Biochemist: The target is a porin family outer membrane protein from Alcanivoracaceae.

Target sequence: MLLTWGGMPAFAAADQISYSHLEAGYQRMTGDGSFDGYFFRGAFQVTDSIYLAAGYDELEDSGVSQEVMTLRAGLAVPLQDGLDAYGELGLVRAEVAASVPGLGTFSEKETGYQLEAGARMAMASRHELRGFLRSVDVDGYDETFLGAQGVLHVAPRVGLLAGVSRLFDASEFLFELGVRVNF

Starting minibinder: EKLTPEQMKAALRELFDRKLAAADADDGDEGRRRGRRRRRFLAFFMKSAPEELAKYGSEDDAEAFVDHILGR

Modelled complex:
């Protein structure tokens, strides 16, 4: 006896684009100083069009650090086979910290929000590409990023992830290198 | 000589403005853009750093703090 998917709603995203996954890796921001650190992100598709996501990342240079946590809700709209437009709205919690010799450790936590819009594409049955604009507002300080990310699947559910994004009106680039596991 | 939290806040603000202005004069618009992230961090720290630094109480401590955040 075969169980069929005929009675279930079709998942809304393109057949090969993943909205249920975990990602982890290394990130580096260049331009003004040299901050680096790690990221960890997850996403879970809730309906055929809606997914939830969460993320954690950190950057550090010379005893000054930033940690960012996000919770996001996303909407995916198929444009054609293997191509989705998407948007995300998220809550952001940022912590900055400094360890100053002779004076101790200082930290501040702030909250804000982010918006992201972009497209995701499945290519050659094994790759995903993503292009996006992201606007982040924390405590009244607004930053806008233009970015791209690629995932090369080296096994059925496992891929290598690389990405680059650029802060508008600045000389800063953020590079990412990591691993994606789809489920 | 110790500073109150309010005096420390004023000292930090004055030092921040002075060192930012000096950096802009040396590097111009490019320098202003290059230091953007550290300057934003300093602005975030102004919420609680005056109280923490007032435990030590000196203007020298305020200057050391600002210099460290700016990467000096």
């Amino acid at each position: 006896m075969l169980l069929t998917w005929g009675g279930m709603p079709a998942f809304a995203a393109a057949d090969q684009i993943s909205y249920s996954h975990l990602e982890a890796g290394y990130q580096r921001m260049t331009g003004d100083g040299s901050f680096d650190g790690y990221f960890f992100r997850g996403a879970f598709q809730v309906t055929d069009s809606i997914y939830l996501a969460a993320g954690y990342d950190e950057l550090e240079d010379s005893g000054v650090s930033q940690e960012v946590m996000t919770l996001r809700a996303g909407l995916a709209v198929p444009l054609q086979d293997g191509l989705d437009a998407y948007g995300e709205l998220g809550l952001v919690r940022a912590e900055v910290a400094a360890s100053v010799p002779g004076l101790g450790t200082f930290s501040e936590k702030e909250t804000g929000y982010q918006l992201e819009a972009g497209a995701r594409m499945a290519m050659a049955s094994r790759h995903e590409l993503r292009g996006f604009l992201r606007s982040v507002d924390v405590d009244g300080y607004d930053e806008t990023f233009l970015g791209a990310q690629g995932v090369l699947h080296v096994a059925p559910r496992v891929g290598l992830l690389a990405g680059v994004s650029r802060l508008f009106d600045a000389s800063e680039f953020l590079f990412e290198l990591g691993v994606r596991v789809n489920f | 000589e110790k500073l109150t939290p309010e005096q420390m806040k004023a000292a930090l603000r004055e030092l921040f403005d002075r060192k930012l202005a000096a950096a802009d004069a040396d590097d111009g618009d490019e320098g202003r853009r290059r230091g953007r992230r550290r300057r934003r961090f300093l602005a975030f720290f102004m919420k609680s750093a005056p109280e923490e630094l007032a435990k030590y109480g000196s203007e020298d401590d305020a200057e050391a703090f600002v210099d460290h955040i700016l990467g000096r």

All structures and outcomes discussed here are computed predictions, not assay results.

Does F45->K/K47->Y/A49->R/A64->Y in the binder strengthen or weaken the complex?

Structural biologist: It is predicted to weaken it greatly. In the binder's second helix, F45 rests on the target's nonpolar patch around V96, A98 and F106, while K47 forms salt bridges with target E110 and D139. The two alanines only graze the target. Putting charge on that patch and removing the salt bridges could both hurt, but no reliable pose emerges. The starting design remains the incumbent.

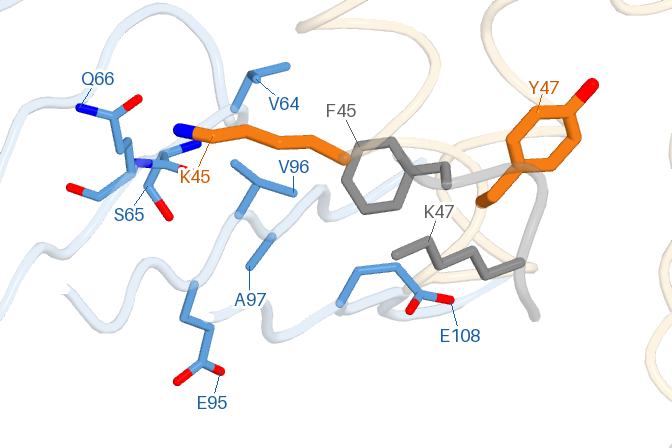
F45->K/K47->Y is overlaid on the earlier pose, with old side chains gray, new ones orange and target residues, including V96, A97 and E108, blue. Dashes in these pictures mark polar contacts in a single prediction; some don't hold up in repeat predictions, and the text doesn't count them.

Biochemist: In deciding what to keep, should we expect R40->K/F41->K/S48->R/F65->Y to bind worse than the incumbent?

Structural biologist: Yes, far worse by prediction. Binder R40 pairs with target E143, F41 nestles among target F35, V64, Q66 and V96, S48 hydrogen-bonds to target E108, and F65 meets target V100 and F106. Lysine seems ill suited to the greasy surroundings of position 41, but the variant cannot be placed confidently and no single change can be blamed.

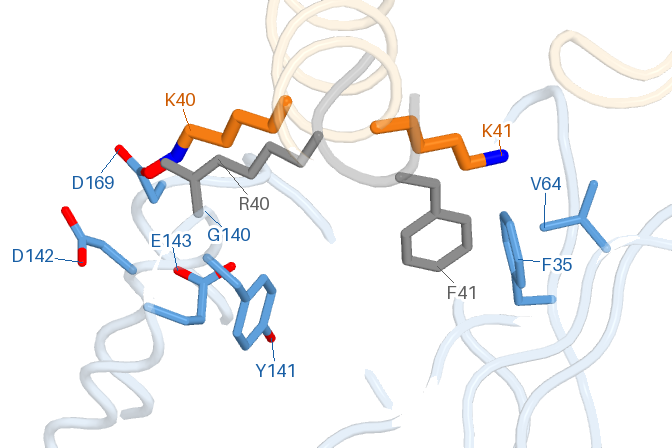
F41->K/R40->K is shown with target F35, V64, Y141 and E143.

Biochemist: True or false: F44->I/F45->Q changes binding very little.

Structural biologist: False; predicted binding deteriorates. Both phenylalanines touch target V96, and binder F44 also reaches target E110, V138 and Y141. A smaller branched residue beside a polar one probably covers this surface less well, though the new contacts are uncertain.

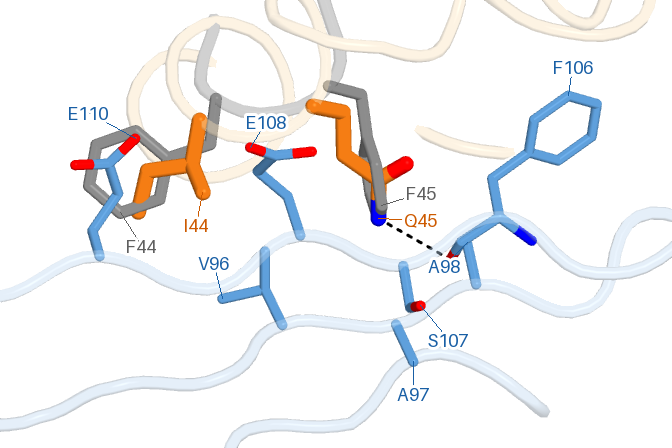
F44->I/F45->Q appears beside target V96, F106 and E110.

Biochemist: Does F45->L make a better or a worse binder?

Structural biologist: A better one, as modelled, and it becomes the incumbent. Leucine keeps target V96, F106 and S107 while letting go of A97 and A98. Binder S48 trades a backbone hydrogen bond with target E108 for a bond to the backbone of S107, and binder Y56 leaves target L103. A compact hydrophobe may seat the helix more comfortably on these strands.

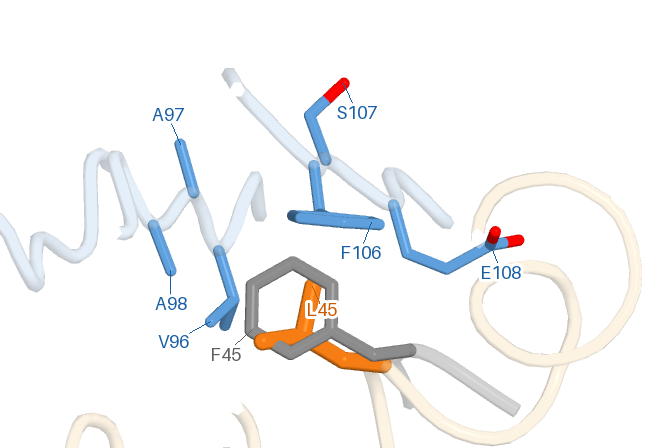
F45->L is shown with target V96, A97, A98, F106 and S107.

Biochemist: Does F65->I strengthen or weaken that complex?

Structural biologist: It weakens it sharply in the prediction. From the binder's third helix, F65 lies against target V100 and F106. Isoleucine is also hydrophobic but yields no dependable pose, suggesting that the ring's reach or flat shape matters.

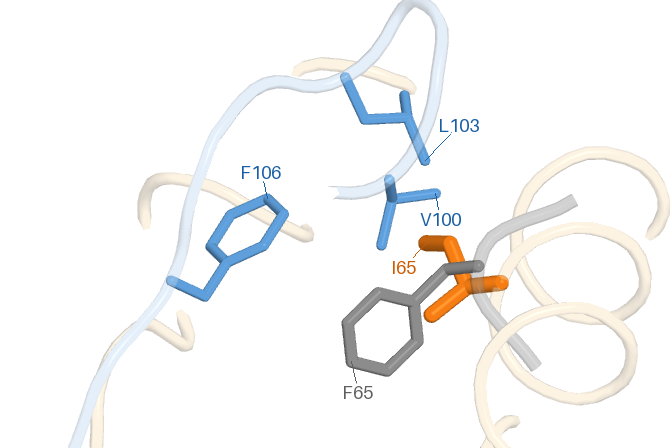
F65->I faces target V100, L103 and F106.

Biochemist: Should Y56->H/H68->V bind worse than the incumbent?

Structural biologist: No, it is expected to bind better, and both changes carry forward. Binder position 56 has no lasting target contact before or after. Binder H68 hydrogen-bonds to the backbone of target S62 and S99 and touches V100 and P101; valine gives up those bonds and sits against target G63 and V100. A snug nonpolar fit may outweigh the hydrogen bonds, although the two changes are not separated.

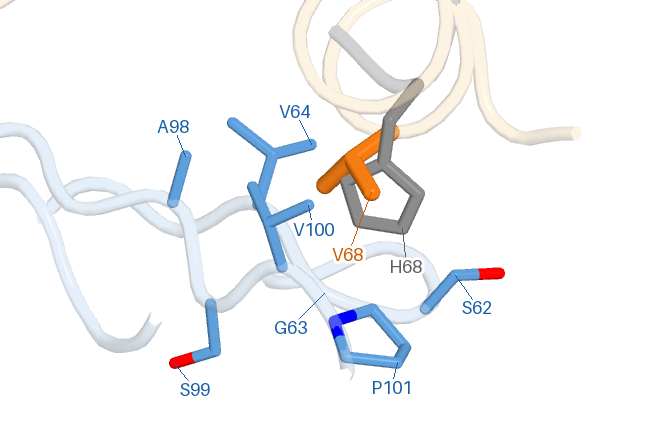
H68->V is shown with target S62, G63, S99 and V100.

Biochemist: True or false: V68->L makes little difference to binding.

Structural biologist: False; computed binding gets worse, so valine stays. Leucine retains target V100 but exchanges G63 for V64 and A98, and binder R36 loses its hydrogen bond to the backbone of target D169. The shorter side chain may simply fit better beside the glycine.

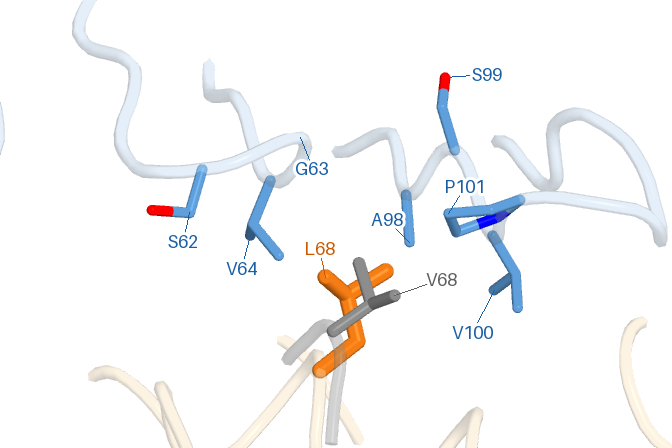
V68->L appears among target G63, V64, A98 and V100.

Biochemist: Is the binder better or worse with R33->N?

Structural biologist: Neither; it is predicted to stay comparable, and the incumbent stands. Neither side chain at this binder loop position holds on to the target. The bond from binder R36 to target D169 disappears here too, which suggests it contributes little.

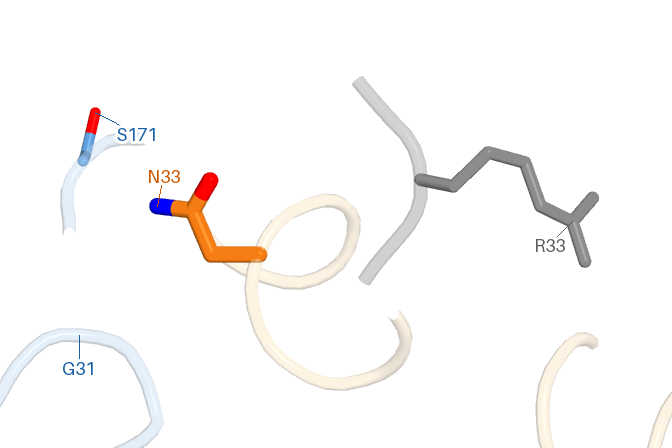
R33->N is shown near target G31 and S171, with the old binder overlaid on the new pose.

Biochemist: Does K55->E strengthen or weaken the complex?

Structural biologist: It does neither in the prediction and is not kept. Binder position 55 makes no stable target contact with either charge, probably explaining the tolerance. New contacts from binder F44 to target E108 and binder V68 to target A98 bring no evident benefit.

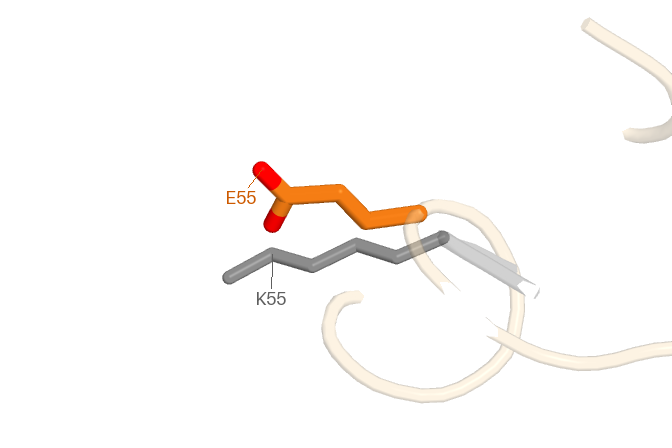
K55->E is shown with no target residue close enough to draw.

Biochemist: Would you expect A11->L/L45->F/F65->L/G71->R to bind worse than the incumbent?

Structural biologist: Yes, the prediction is far worse. Phenylalanine at binder position 45 again reaches target A97 and A98, while leucine at 65 touches target V100 instead of F106. Binder R71 meets target S62, and position 11 stays off the interface. The changes at 45 and 65 are plausible culprits given the earlier variants, but their shares are unknown.

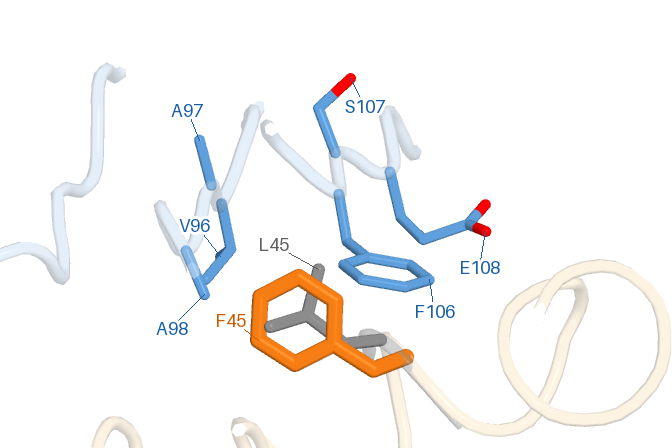
L45->F is shown against target V96, A97, A98 and F106.

Biochemist: True or false: R32->A/R34->M/R36->H/L45->P leaves binding much as it is.

Structural biologist: False; modelled binding deteriorates severely, with no trustworthy pose. In the incumbent, R34 touches target D32, R36 bonds to target D169, and R32 has no regular partner. Proline at 45 removes leucine's bulk and lacks the backbone NH a helix needs, so it may disrupt the main binding helix. Losing the arginines could add to that.

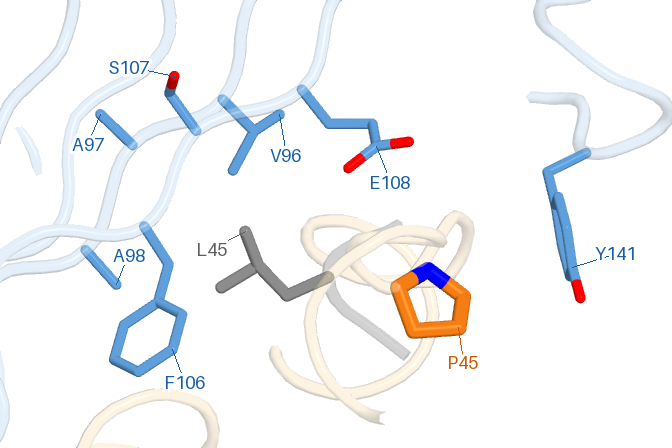
L45->P appears with target V96, F106 and S107.

Biochemist: Does L45->M give a better or a worse binder?

Structural biologist: A worse one, by prediction. Methionine keeps leucine's partners and adds target A97 and A98, just as the original phenylalanine does. Reaching further evidently does not help here, and the flexible chain may also cost more to hold still.

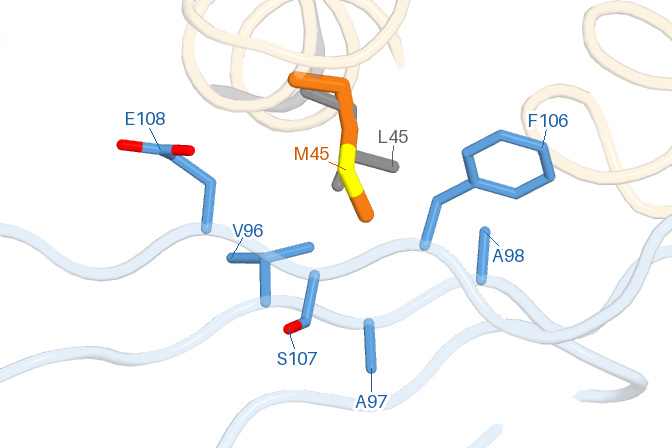
L45->M is shown beside target V96, A97, A98 and F106.

Biochemist: And does L45->S strengthen or weaken the complex?

Structural biologist: It greatly weakens the computed complex. Small, polar serine only brushes target V96 and E108, and the binder shifts. Binder R37 loses its salt bridge to target E143, and binder F44 leaves target E110. Leucine's nonpolar bulk seems to help hold the whole helix in place.

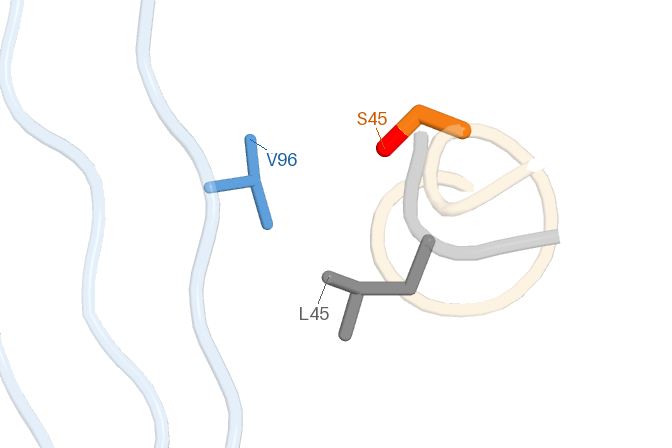
L45->S is shown with target V96, the old binder overlaid on the new pose.

Biochemist: Should the F41->Y variant bind worse than the incumbent?

Structural biologist: No, it is predicted to bind about the same, so the incumbent stays. The ring keeps target F35, V64, Q66 and V96, and tyrosine adds a hydrogen bond to Q66. That bond may only repay the cost of taking the hydroxyl out of water.

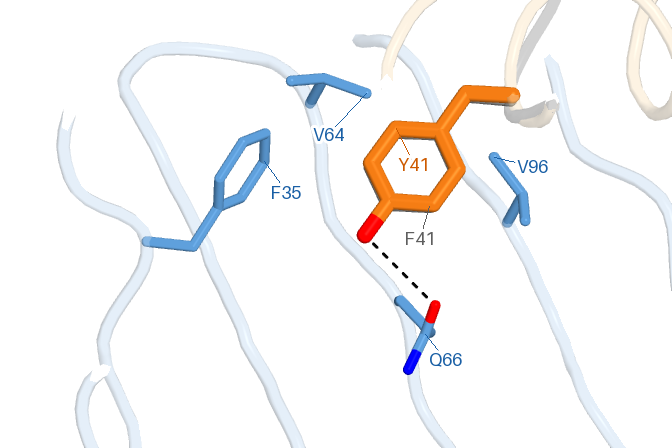
F41->Y sits among target F35, V64, Q66 and V96.

Biochemist: True or false: R37->S/G71->M hardly alters binding.

Structural biologist: False; predicted binding falls steeply. Binder R37 lies along target M29 and F35 and forms salt bridges with E143 and E172, whereas serine offers just a hydrogen bond to E172. Binder M71 settles against target D61 and S62, and binder V68 loses target G63. Removing the long, positive side chain is the likelier cause, though it is not isolated.

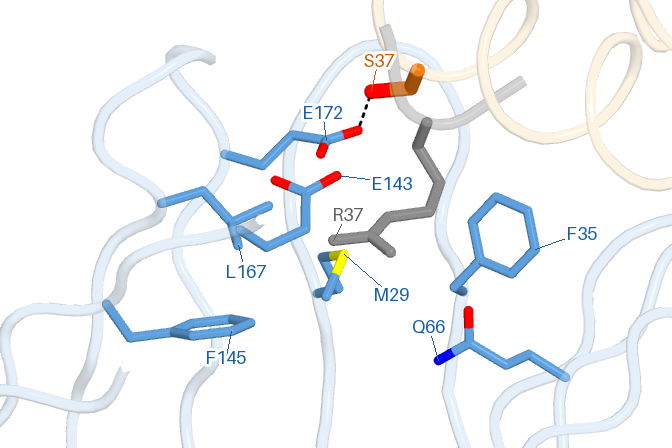
R37->S is shown with target M29, F35, E143 and E172.

Biochemist: Does R33->N/F41->Y/F44->M/E59->R make the binder better or worse?

Structural biologist: Better, according to the prediction, and all four changes are kept. Methionine at binder position 44 retains target V96 and E110 but swaps A94 and V138 for E108 and K109. Binder Y41 hydrogen-bonds to target Q66, N33 skims target A170 and S171, and R59 has no persistent contact. Since R33->N and F41->Y are each neutral alone, methionine adapting to the strand is an attractive explanation, but E59->R or a combined effect remains possible.

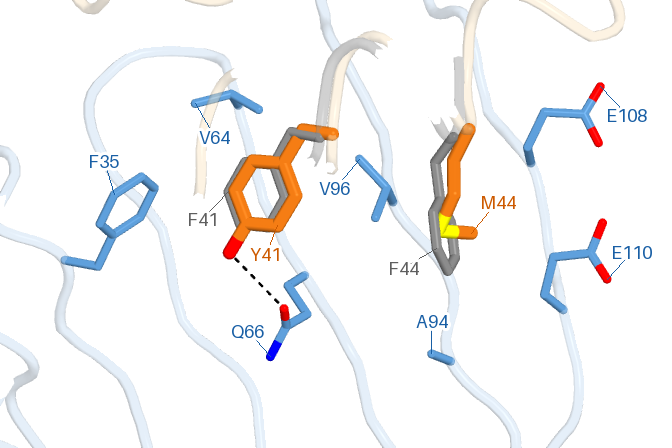
F44->M/F41->Y appears with target F35, Q66, V96, E108 and E110.

Biochemist: Which design comes out best overall?

Structural biologist: That last variant, which carries R33->N/F41->Y/F44->M/F45->L/Y56->H/E59->R/H68->V. It is predicted to bind far better than the starting design, with a confidently modelled interface.

Final sequence: EKLTPEQMKAALRELFDRKLAAADADDGDEGRNRGRRRRRYLAMLMKSAPEELAKHGSRDDAEAFVDVILGR

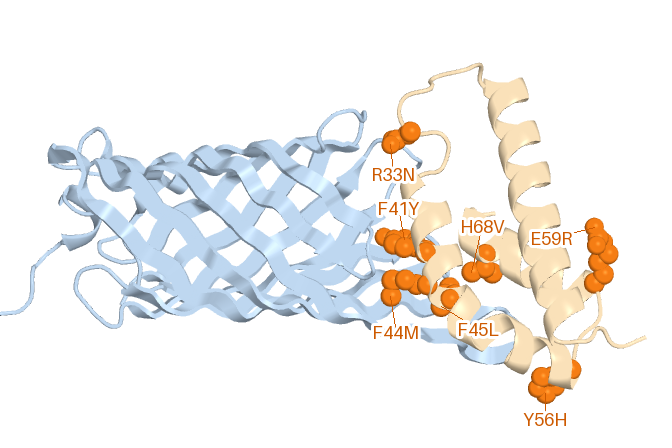
The whole final complex shows the target in pale blue and the binder in pale orange, with side chains that differ from the start as orange spheres.

Biochemist: What does this target want from a binder?

Structural biologist: The predictions favor a helix that lays nonpolar side chains on the target's strands around V96, flanked by positive charges. On the binder, that means phenylalanine or tyrosine at 41, a sizeable hydrophobe such as methionine at 44, and leucine at 45. Binder R37 pairs with target E143 and E172, R38 with target D32 and D61, R40 with target E143, and K47 with target E110 and D139. From the third helix, phenylalanine at 65 covers target V100 and F106, and a compact valine at 68 fits against target G63 and V100.

They disfavor serine or the longer hydrophobes at binder position 45, isoleucine at 65 and leucine at 68. Combined changes also caution, less directly, against lysine at 41 or 45, proline in the binding helix and removing R37. Single changes off the interface, at 33 and 55, make little predicted difference.